# Side-chain substitutions in a nanobody designed against a GNAT acetyltransferase

The target is a GNAT family N-acetyltransferase from Streptomycetaceae.

Target sequence: MDDVMTARLVLHPISPAEAERVVAGRPGDGDRWAPGYPAEGDVSGAGRLLRACTETGDPRPFGTYEIRLREDGCAVGGVDFLGPPDEDGVVAIGYSLVPSARGRGYASEALRALLHLARELGVSRLRGDADHGNAASQRVMAAAGMRLVAEDERVKYYEISWDGPDRQEDPSEDQPEGPSEGPSEGPSEGRPLSR

Starting nanobody, numbered sequentially rather than by an antibody scheme: QVQLQESGGGLVQAGGSLRLSCAASGSISNFDLLGWYRQAPGKQRELVAHSVTPTLNFYADSVKGRFTISRDNAKNTVYLQMNSLKPEDTAVYYCNAQGGGRSIGPRVYWGQGTQVTVSS

Predicted complex (target, then binder):
Amino acid sequence: MDDVMTARLVLHPISPAEAERVVAGRPGDGDRWAPGYPAEGDVSGAGRLLRACTETGDPRPFGTYEIRLREDGCAVGGVDFLGPPDEDGVVAIGYSLVPSARGRGYASEALRALLHLARELGVSRLRGDADHGNAASQRVMAAAGMRLVAEDERVKYYEISWDGPDRQEDPSEDQPEGPSEGPSEGPSEGRPLSR
Amino acid sequence: QVQLQESGGGLVQAGGSLRLSCAASGSISNFDLLGWYRQAPGKQRELVAHSVTPTLNFYADSVKGRFTISRDNAKNTVYLQMNSLKPEDTAVYYCNAQGGGRSIGPRVYWGQGTQVTVSS
């Protein structure tokens, strides 16, 4: 699986070997972990990948992506698919950042990139949620282009979908080379969605 | 929401053994990760062990070969067998469970902790 590049980030799909190091809390010689990495949620994402490898097979590309800064290669968090599409074609997503990386728009940037990847992989609907009191995660999902669709006693649910013959492109992610179909198919961050 | 309750802590002589238990109020078989952490006075909480499956487990270097994490899914209980205890193992031990199923949203649960004191 290839890294996903953004303006400031590398989203690296972790391998089983990398996941083992995250779950063990021990960086290898080639790892560059920022202070506090693995952050809240990164360890569970790595565990999920390893469990899937044991029980059903390597879930990539629908696994955990390590968020690395382009400037120095340091891992500062993760953005995850919580598994492959279910029987309704829905994929759930989560993210986490170390405290020093928060408030810089990285979570929204990472989430937008993973939403774009999910669309390219043929995902029809992607879902996330955040506690009612977790305004930062709510803003991250909204800034990435997801919309509030429901809530219950515990959480607010956000969703984005690419159903039907006319896919809408995400304007914040478009490049000059044009949209794939016509007429056509991000700052203040708090707690990560994965928590 | 799952609640975790540790038990089995206490005072033990160096070289001795203890078995910690963590009873969950719900099924533990669906979590992505089960674990034990510890915190000594004045120190940061540190990883002791993680369990991904009953046969795939990871340990901190300081406890490898002495501690064993295990689980009984039928009883919804996680265990930490601690052998050859040393005074530096003195800490509050916390049970931890993370993830589970295709949940939309973060799922990290912590127990309240149980004290382990190892005397010389």

All structures and binding outcomes described here are computed, not measured.

## 1. L56T and R102D

If L56T and R102D go ahead, the incumbent, at this stage the starting design, is predicted to remain the better binder. In CDR2, threonine keeps leucine's marginal contact with target T54 but not with L50. In CDR3, aspartate gives up arginine's hydrogen bond to the target V90 backbone and only grazes L82 and D129. The lost bond and the acidic neighbour may both count, although the substitutions are not tested separately.

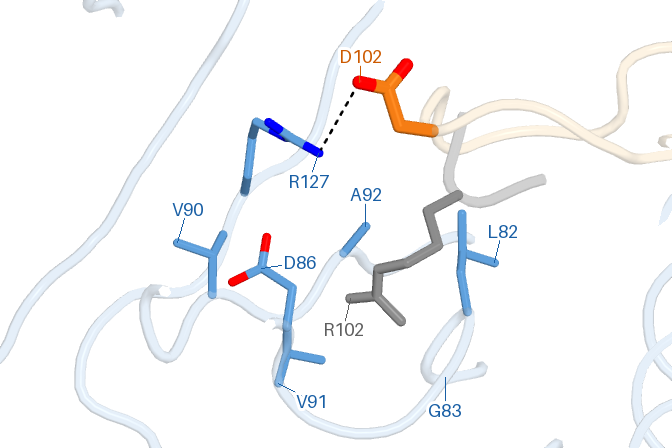
R102D near target L82, V90 and A92, with the old side chain gray, the new one orange and target residues blue. Only one of the repeated predictions is pictured each time, with dashes for its possible hydrogen bonds; the discussion ignores those that don't recur across predictions.

## 2. Q98L and P106V

Carrying Q98L and P106V in CDR3, the binder is predicted to bind better than the incumbent. L98 lies against target E40 and V43, whereas glutamine met S44. V106 leaves proline's partners, target L193 and S194, for E40, G41 and S44, and binder D32 gains a hydrogen bond to S44. Gathering nonpolar side chains on this helical surface plausibly explains the gain, and both substitutions are carried forward.

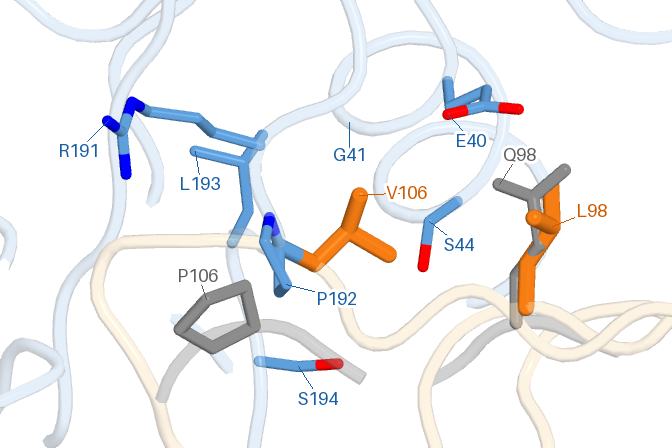
Q98L and P106V with target E40, G41, S44, L193 and S194.

## 3. I104R

I104R probably leaves the binder holding the target less tightly in the model. In the incumbent, this CDR3 isoleucine nestles among target I93, Y95, D129 and M141. Arginine retains contact and a backbone hydrogen bond with D129, but loses the other partners and brings its positive charge near target R48. The site appears to prefer a hydrophobic side chain, so I104 stays.

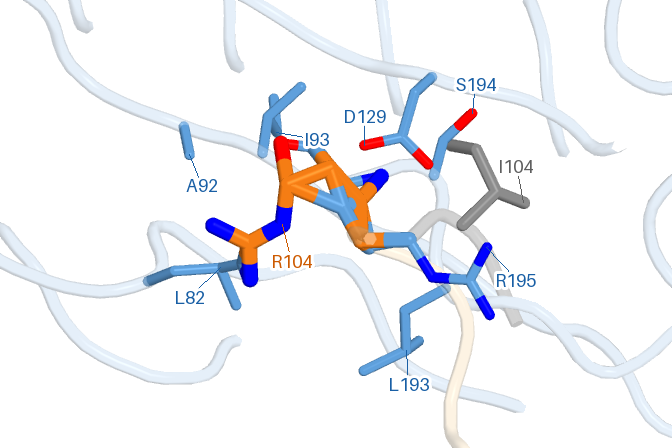
I104R near target I93 and D129, with the old binder laid onto the new pose.

## 4. V108L

Binding is evaluated for V108L, which is predicted to hurt it severely. Both side chains rest against target E40 from this CDR3 position. Elsewhere, binder L98 gains contact with target S44 and binder R102 loses contact with A92. These small changes do not explain so large a penalty; the β-branched valine may help to shape the loop, and it is retained.

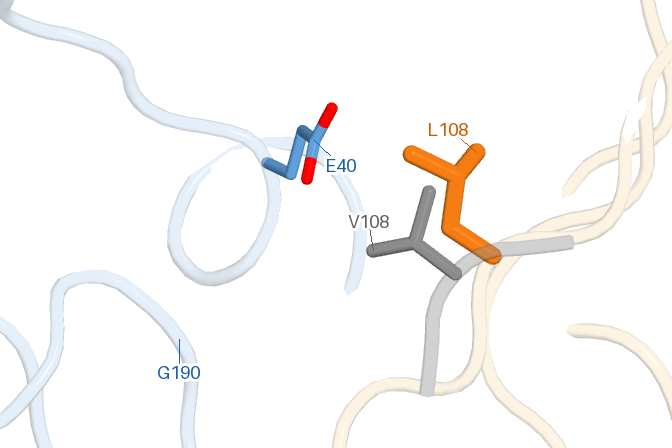
V108L beside target E40 and G190.

## 5. G99K

The G99K variant's predicted binding falls far below the incumbent's. Lysine, like glycine, only brushes target S44. Further along CDR3, binder S103 gains a backbone hydrogen bond to target D129 while I104 loses its packing against that residue. Glycine may permit a loop conformation that lysine disfavors, and it remains in place.

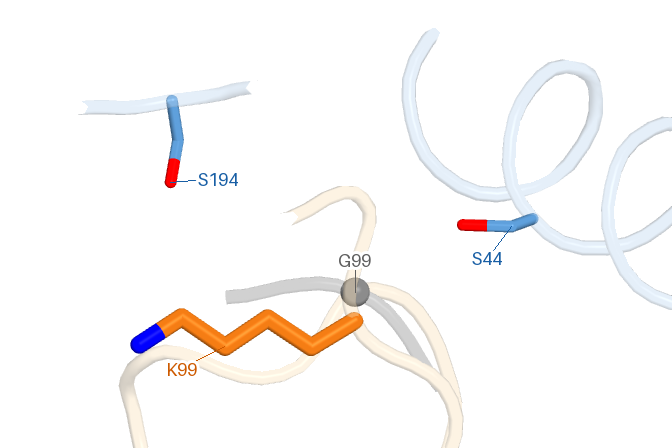
G99K near target S44 and S194.

## 6. F58N

If F58N goes ahead, the incumbent is expected to be much the better binder. The CDR2 phenylalanine covers target E20, V23 and L50, whereas asparagine reaches only A24. Binder H50 also loses its hydrogen bond to the target V23 backbone, and binder L33 its contact with G47. A small polar amide seems a poor cover for this largely nonpolar helical patch, and F58 is kept.

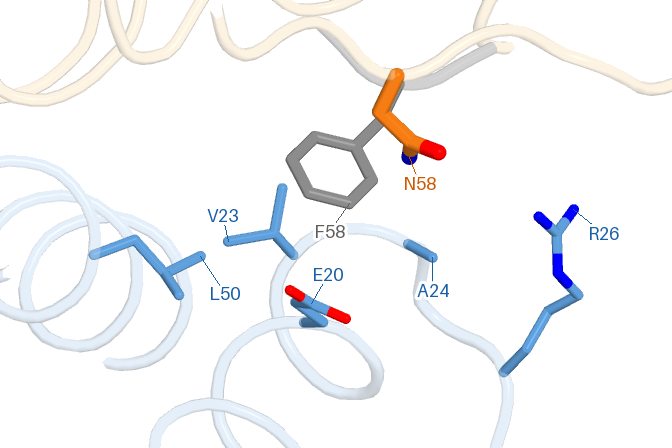
F58N with target E20, V23, A24 and L50.

## 7. G100W and G105S

Carrying G100W and G105S, the binder is modelled to bind better than the incumbent. Neither CDR3 glycine makes a consistent contact with the target. W100 now bridges target G41 and S44 in a helix, L82 in a loop, and G94 and Y95 in a strand, while S105 hydrogen-bonds to target N134 and S137. The broad indole ring and the small hydroxyl plausibly fill unused space. Their contributions cannot be separated, and both are carried forward.

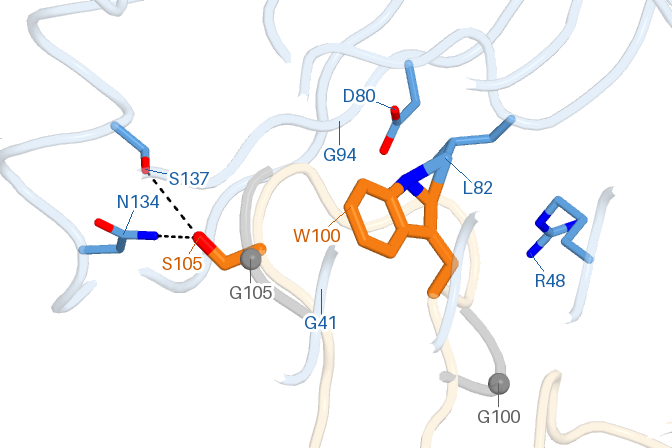
G100W and G105S with target G41, L82, G94, N134 and S137, the old binder laid onto the new pose.

## 8. F31L and T53Q

Together, F31L and T53Q probably loosen the binder's predicted hold on the target. Both positions face target R51. In CDR1, the backbone hydrogen bond from F31 gives way to a glancing contact from leucine; in CDR2, glutamine leans on R51 as threonine does. The aromatic ring may help to position the CDR1 backbone, although a cost from T53Q cannot be excluded. Neither is adopted.

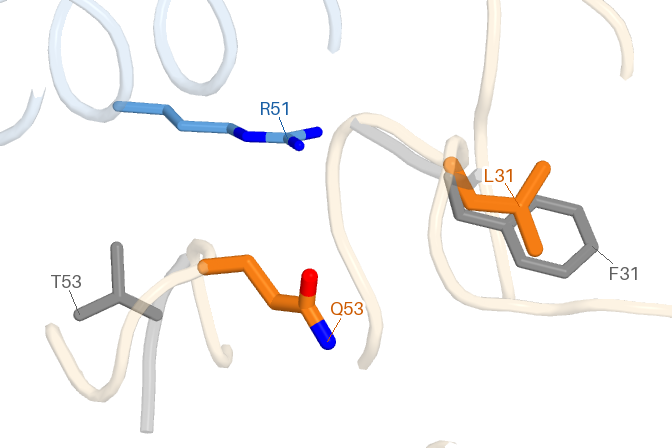
F31L and T53Q around target R51.

## 9. V52Q and L98H

Binding is evaluated for V52Q with L98H, which together are predicted to weaken it greatly. In CDR2, V52 fits against target G47, L50 and R51, but glutamine keeps only L50. H98 preserves leucine's contacts with target E40, V43 and S44 and adds a hydrogen bond to S44. However, the binder settles differently, separating its D32 from target S44 and its F58 from V23. Either polar replacement could disturb the close fit, and both are discarded.

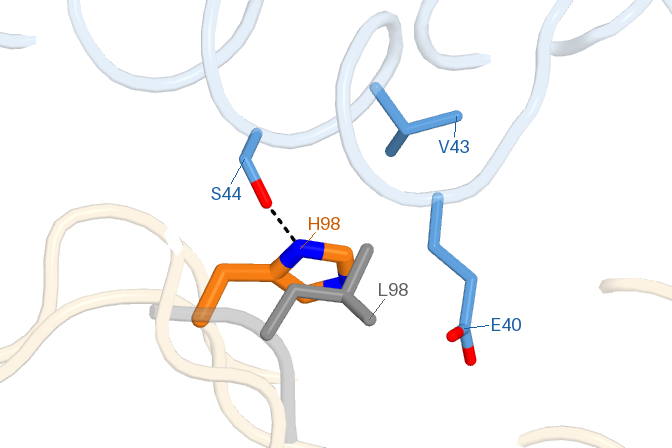
L98H with target E40, V43 and S44.

## 10. W100F and V106G

The variant with W100F and V106G is predicted to underperform the incumbent by a wide margin. Phenylalanine maintains none of tryptophan's contacts, and glycine abandons target E40 and G41. The binder changes position, and its S105 loses the hydrogen bond to target S137. The smaller ring, the more flexible backbone or both may unseat CDR3, so W100 and V106 stay.

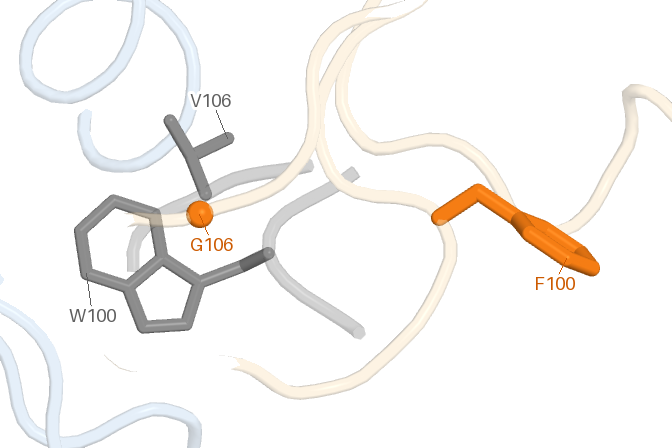
W100F and V106G, with the old binder laid onto the new pose and no target residue near enough to draw.

## 11. S103R

If S103R goes ahead, the incumbent is expected to be roughly matched as a binder. Serine only skims the target, whereas arginine lies along target D129 and V155 and forms a salt bridge with D131. Its CDR3 neighbour R107, however, loses its own salt bridge to D131. One arginine apparently takes over from another without net benefit, and S103 is retained.

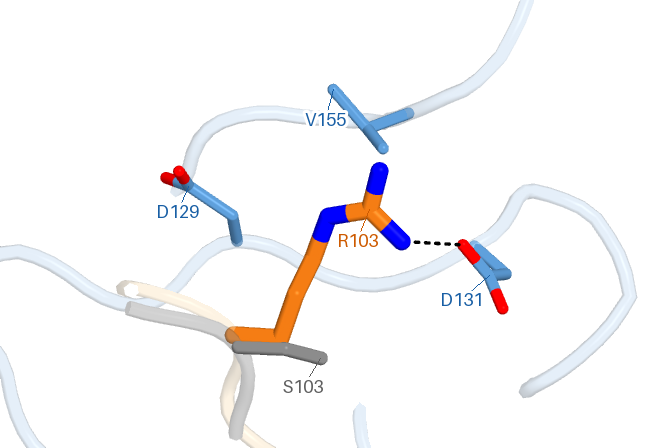
S103R with target D129, D131 and V155.

## 12. F58I

Carrying F58I, the binder is predicted to bind about as well as the incumbent, which stays in place. Isoleucine contacts target V23 and A24, giving up E20 and L50. Binder H50 loses its hydrogen bond to the V23 backbone, as in round 6, so that loss alone is unlikely to explain the asparagine result. Although the incumbent has since changed, the two rounds suggest that position 58 needs hydrophobic bulk more than an aromatic ring.

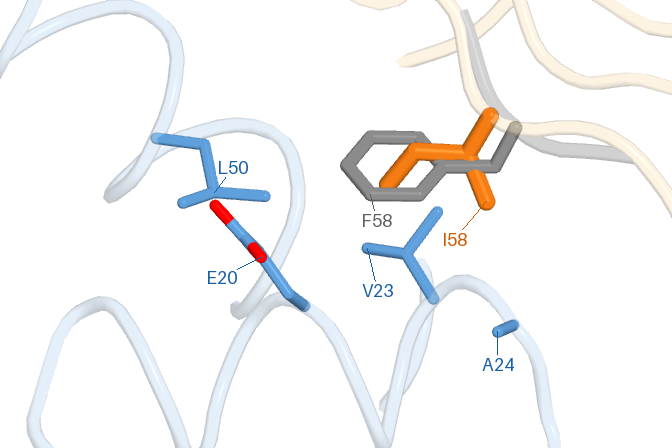
F58I with target E20, V23, A24 and L50.

## 13. S105P

S105P probably leaves the binder attached far less tightly in the model. Proline has no hydroxyl, and the hydrogen bonds to target N134 and S137 fade to slight contacts. Binder W100 also comes away from target G41, S44 and L82. Since glycine served here earlier without such bonds, proline's rigid backbone may be distorting CDR3 as well. S105 is kept.

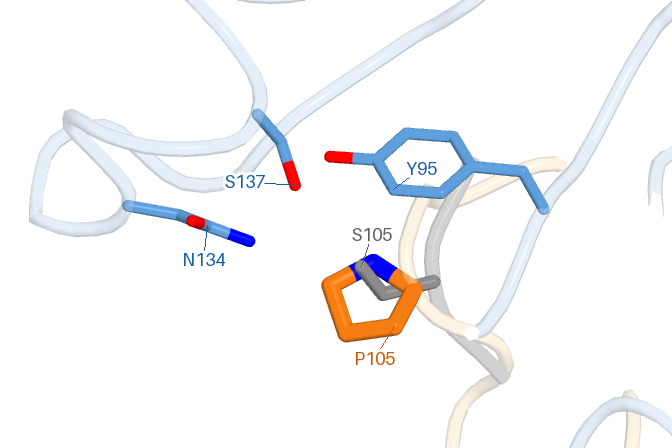
S105P near target Y95, N134 and S137.

## 14. L33V

Binding is evaluated for L33V, which is predicted to improve it. The shorter CDR1 side chain keeps target V43 and releases V23. Binder V52 now reaches V23, F58 gains target A24, and W100 hydrogen-bonds to the target G41 backbone, although S105 loses its bond to S137. Removing a little bulk may let the surrounding residues seat more closely. This variant becomes the incumbent.

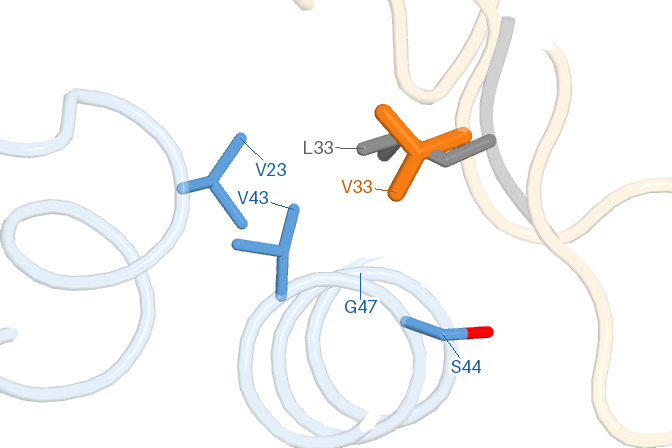
L33V with target V23, V43, S44 and G47.

## 15. Y109F

The Y109F variant's predicted binding parallels the incumbent's. Neither ring, at the end of CDR3, makes a persistent contact with the target, so the tyrosine hydroxyl appears to contribute little at the interface. The substitution is not carried forward.

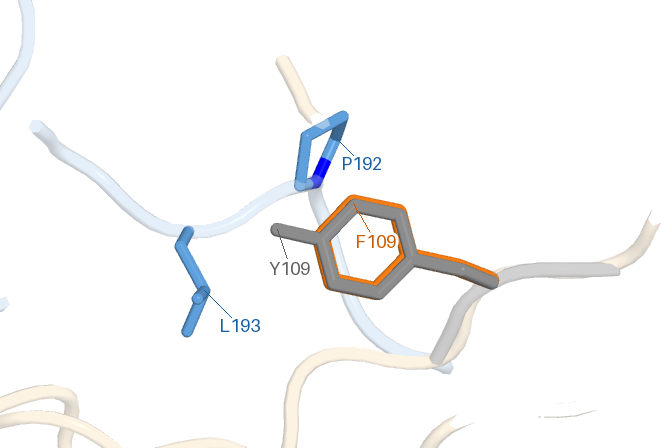
Y109F near target P192 and L193.

## The resulting design and the target's preferences

The best design is that of round 14, combining L33V, Q98L, G100W, G105S and P106V. It is predicted to bind far better than the starting nanobody, and its interface is modelled with confidence.

Final sequence: QVQLQESGGGLVQAGGSLRLSCAASGSISNFDVLGWYRQAPGKQRELVAHSVTPTLNFYADSVKGRFTISRDNAKNTVYLQMNSLKPEDTAVYYCNALGWGRSISVRVYWGQGTQVTVSS

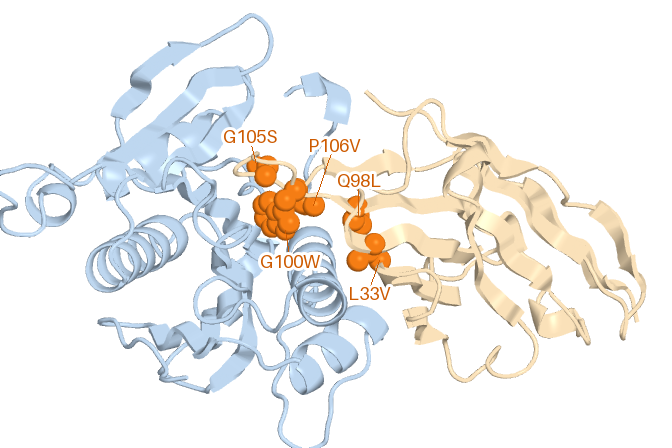
The final complex, with the target pale blue, the binder pale orange and side chains that differ from the start as orange spheres.

The predictions favor nonpolar coverage of the target's helices. Binder L98, V106 and V108 gather around target E40, compact V33 meets V43, and V52 lies against V23, G47 and R51. Position 58 takes phenylalanine or isoleucine beside target V23 and A24. Towards the target's strands, the favored design places tryptophan at 100, spanning G41 to Y95, and isoleucine at 104, among I93, Y95 and M141, with backbone hydrogen bonds to Y95 and D129. Several of these residues are only ever changed in pairs, so their individual weights remain uncertain.

Polar contacts complete the modelled interface. Binder D32 pairs with target R48 and R51, D61 with R26, and R107 with D131, while the F31 backbone bonds to R51 and S105 to N134. These are largely untested by single substitutions.

The predictions disfavor asparagine at binder position 58, lysine at 99, arginine at 104, proline at 105 and leucine at 108. They also weigh against shrinking 100 and 106 together, making 52 and 98 polar together, and the pairs L56T with R102D and F31L with T53Q. A new salt bridge offers no expected advantage where, as at 103, it merely replaces an existing one.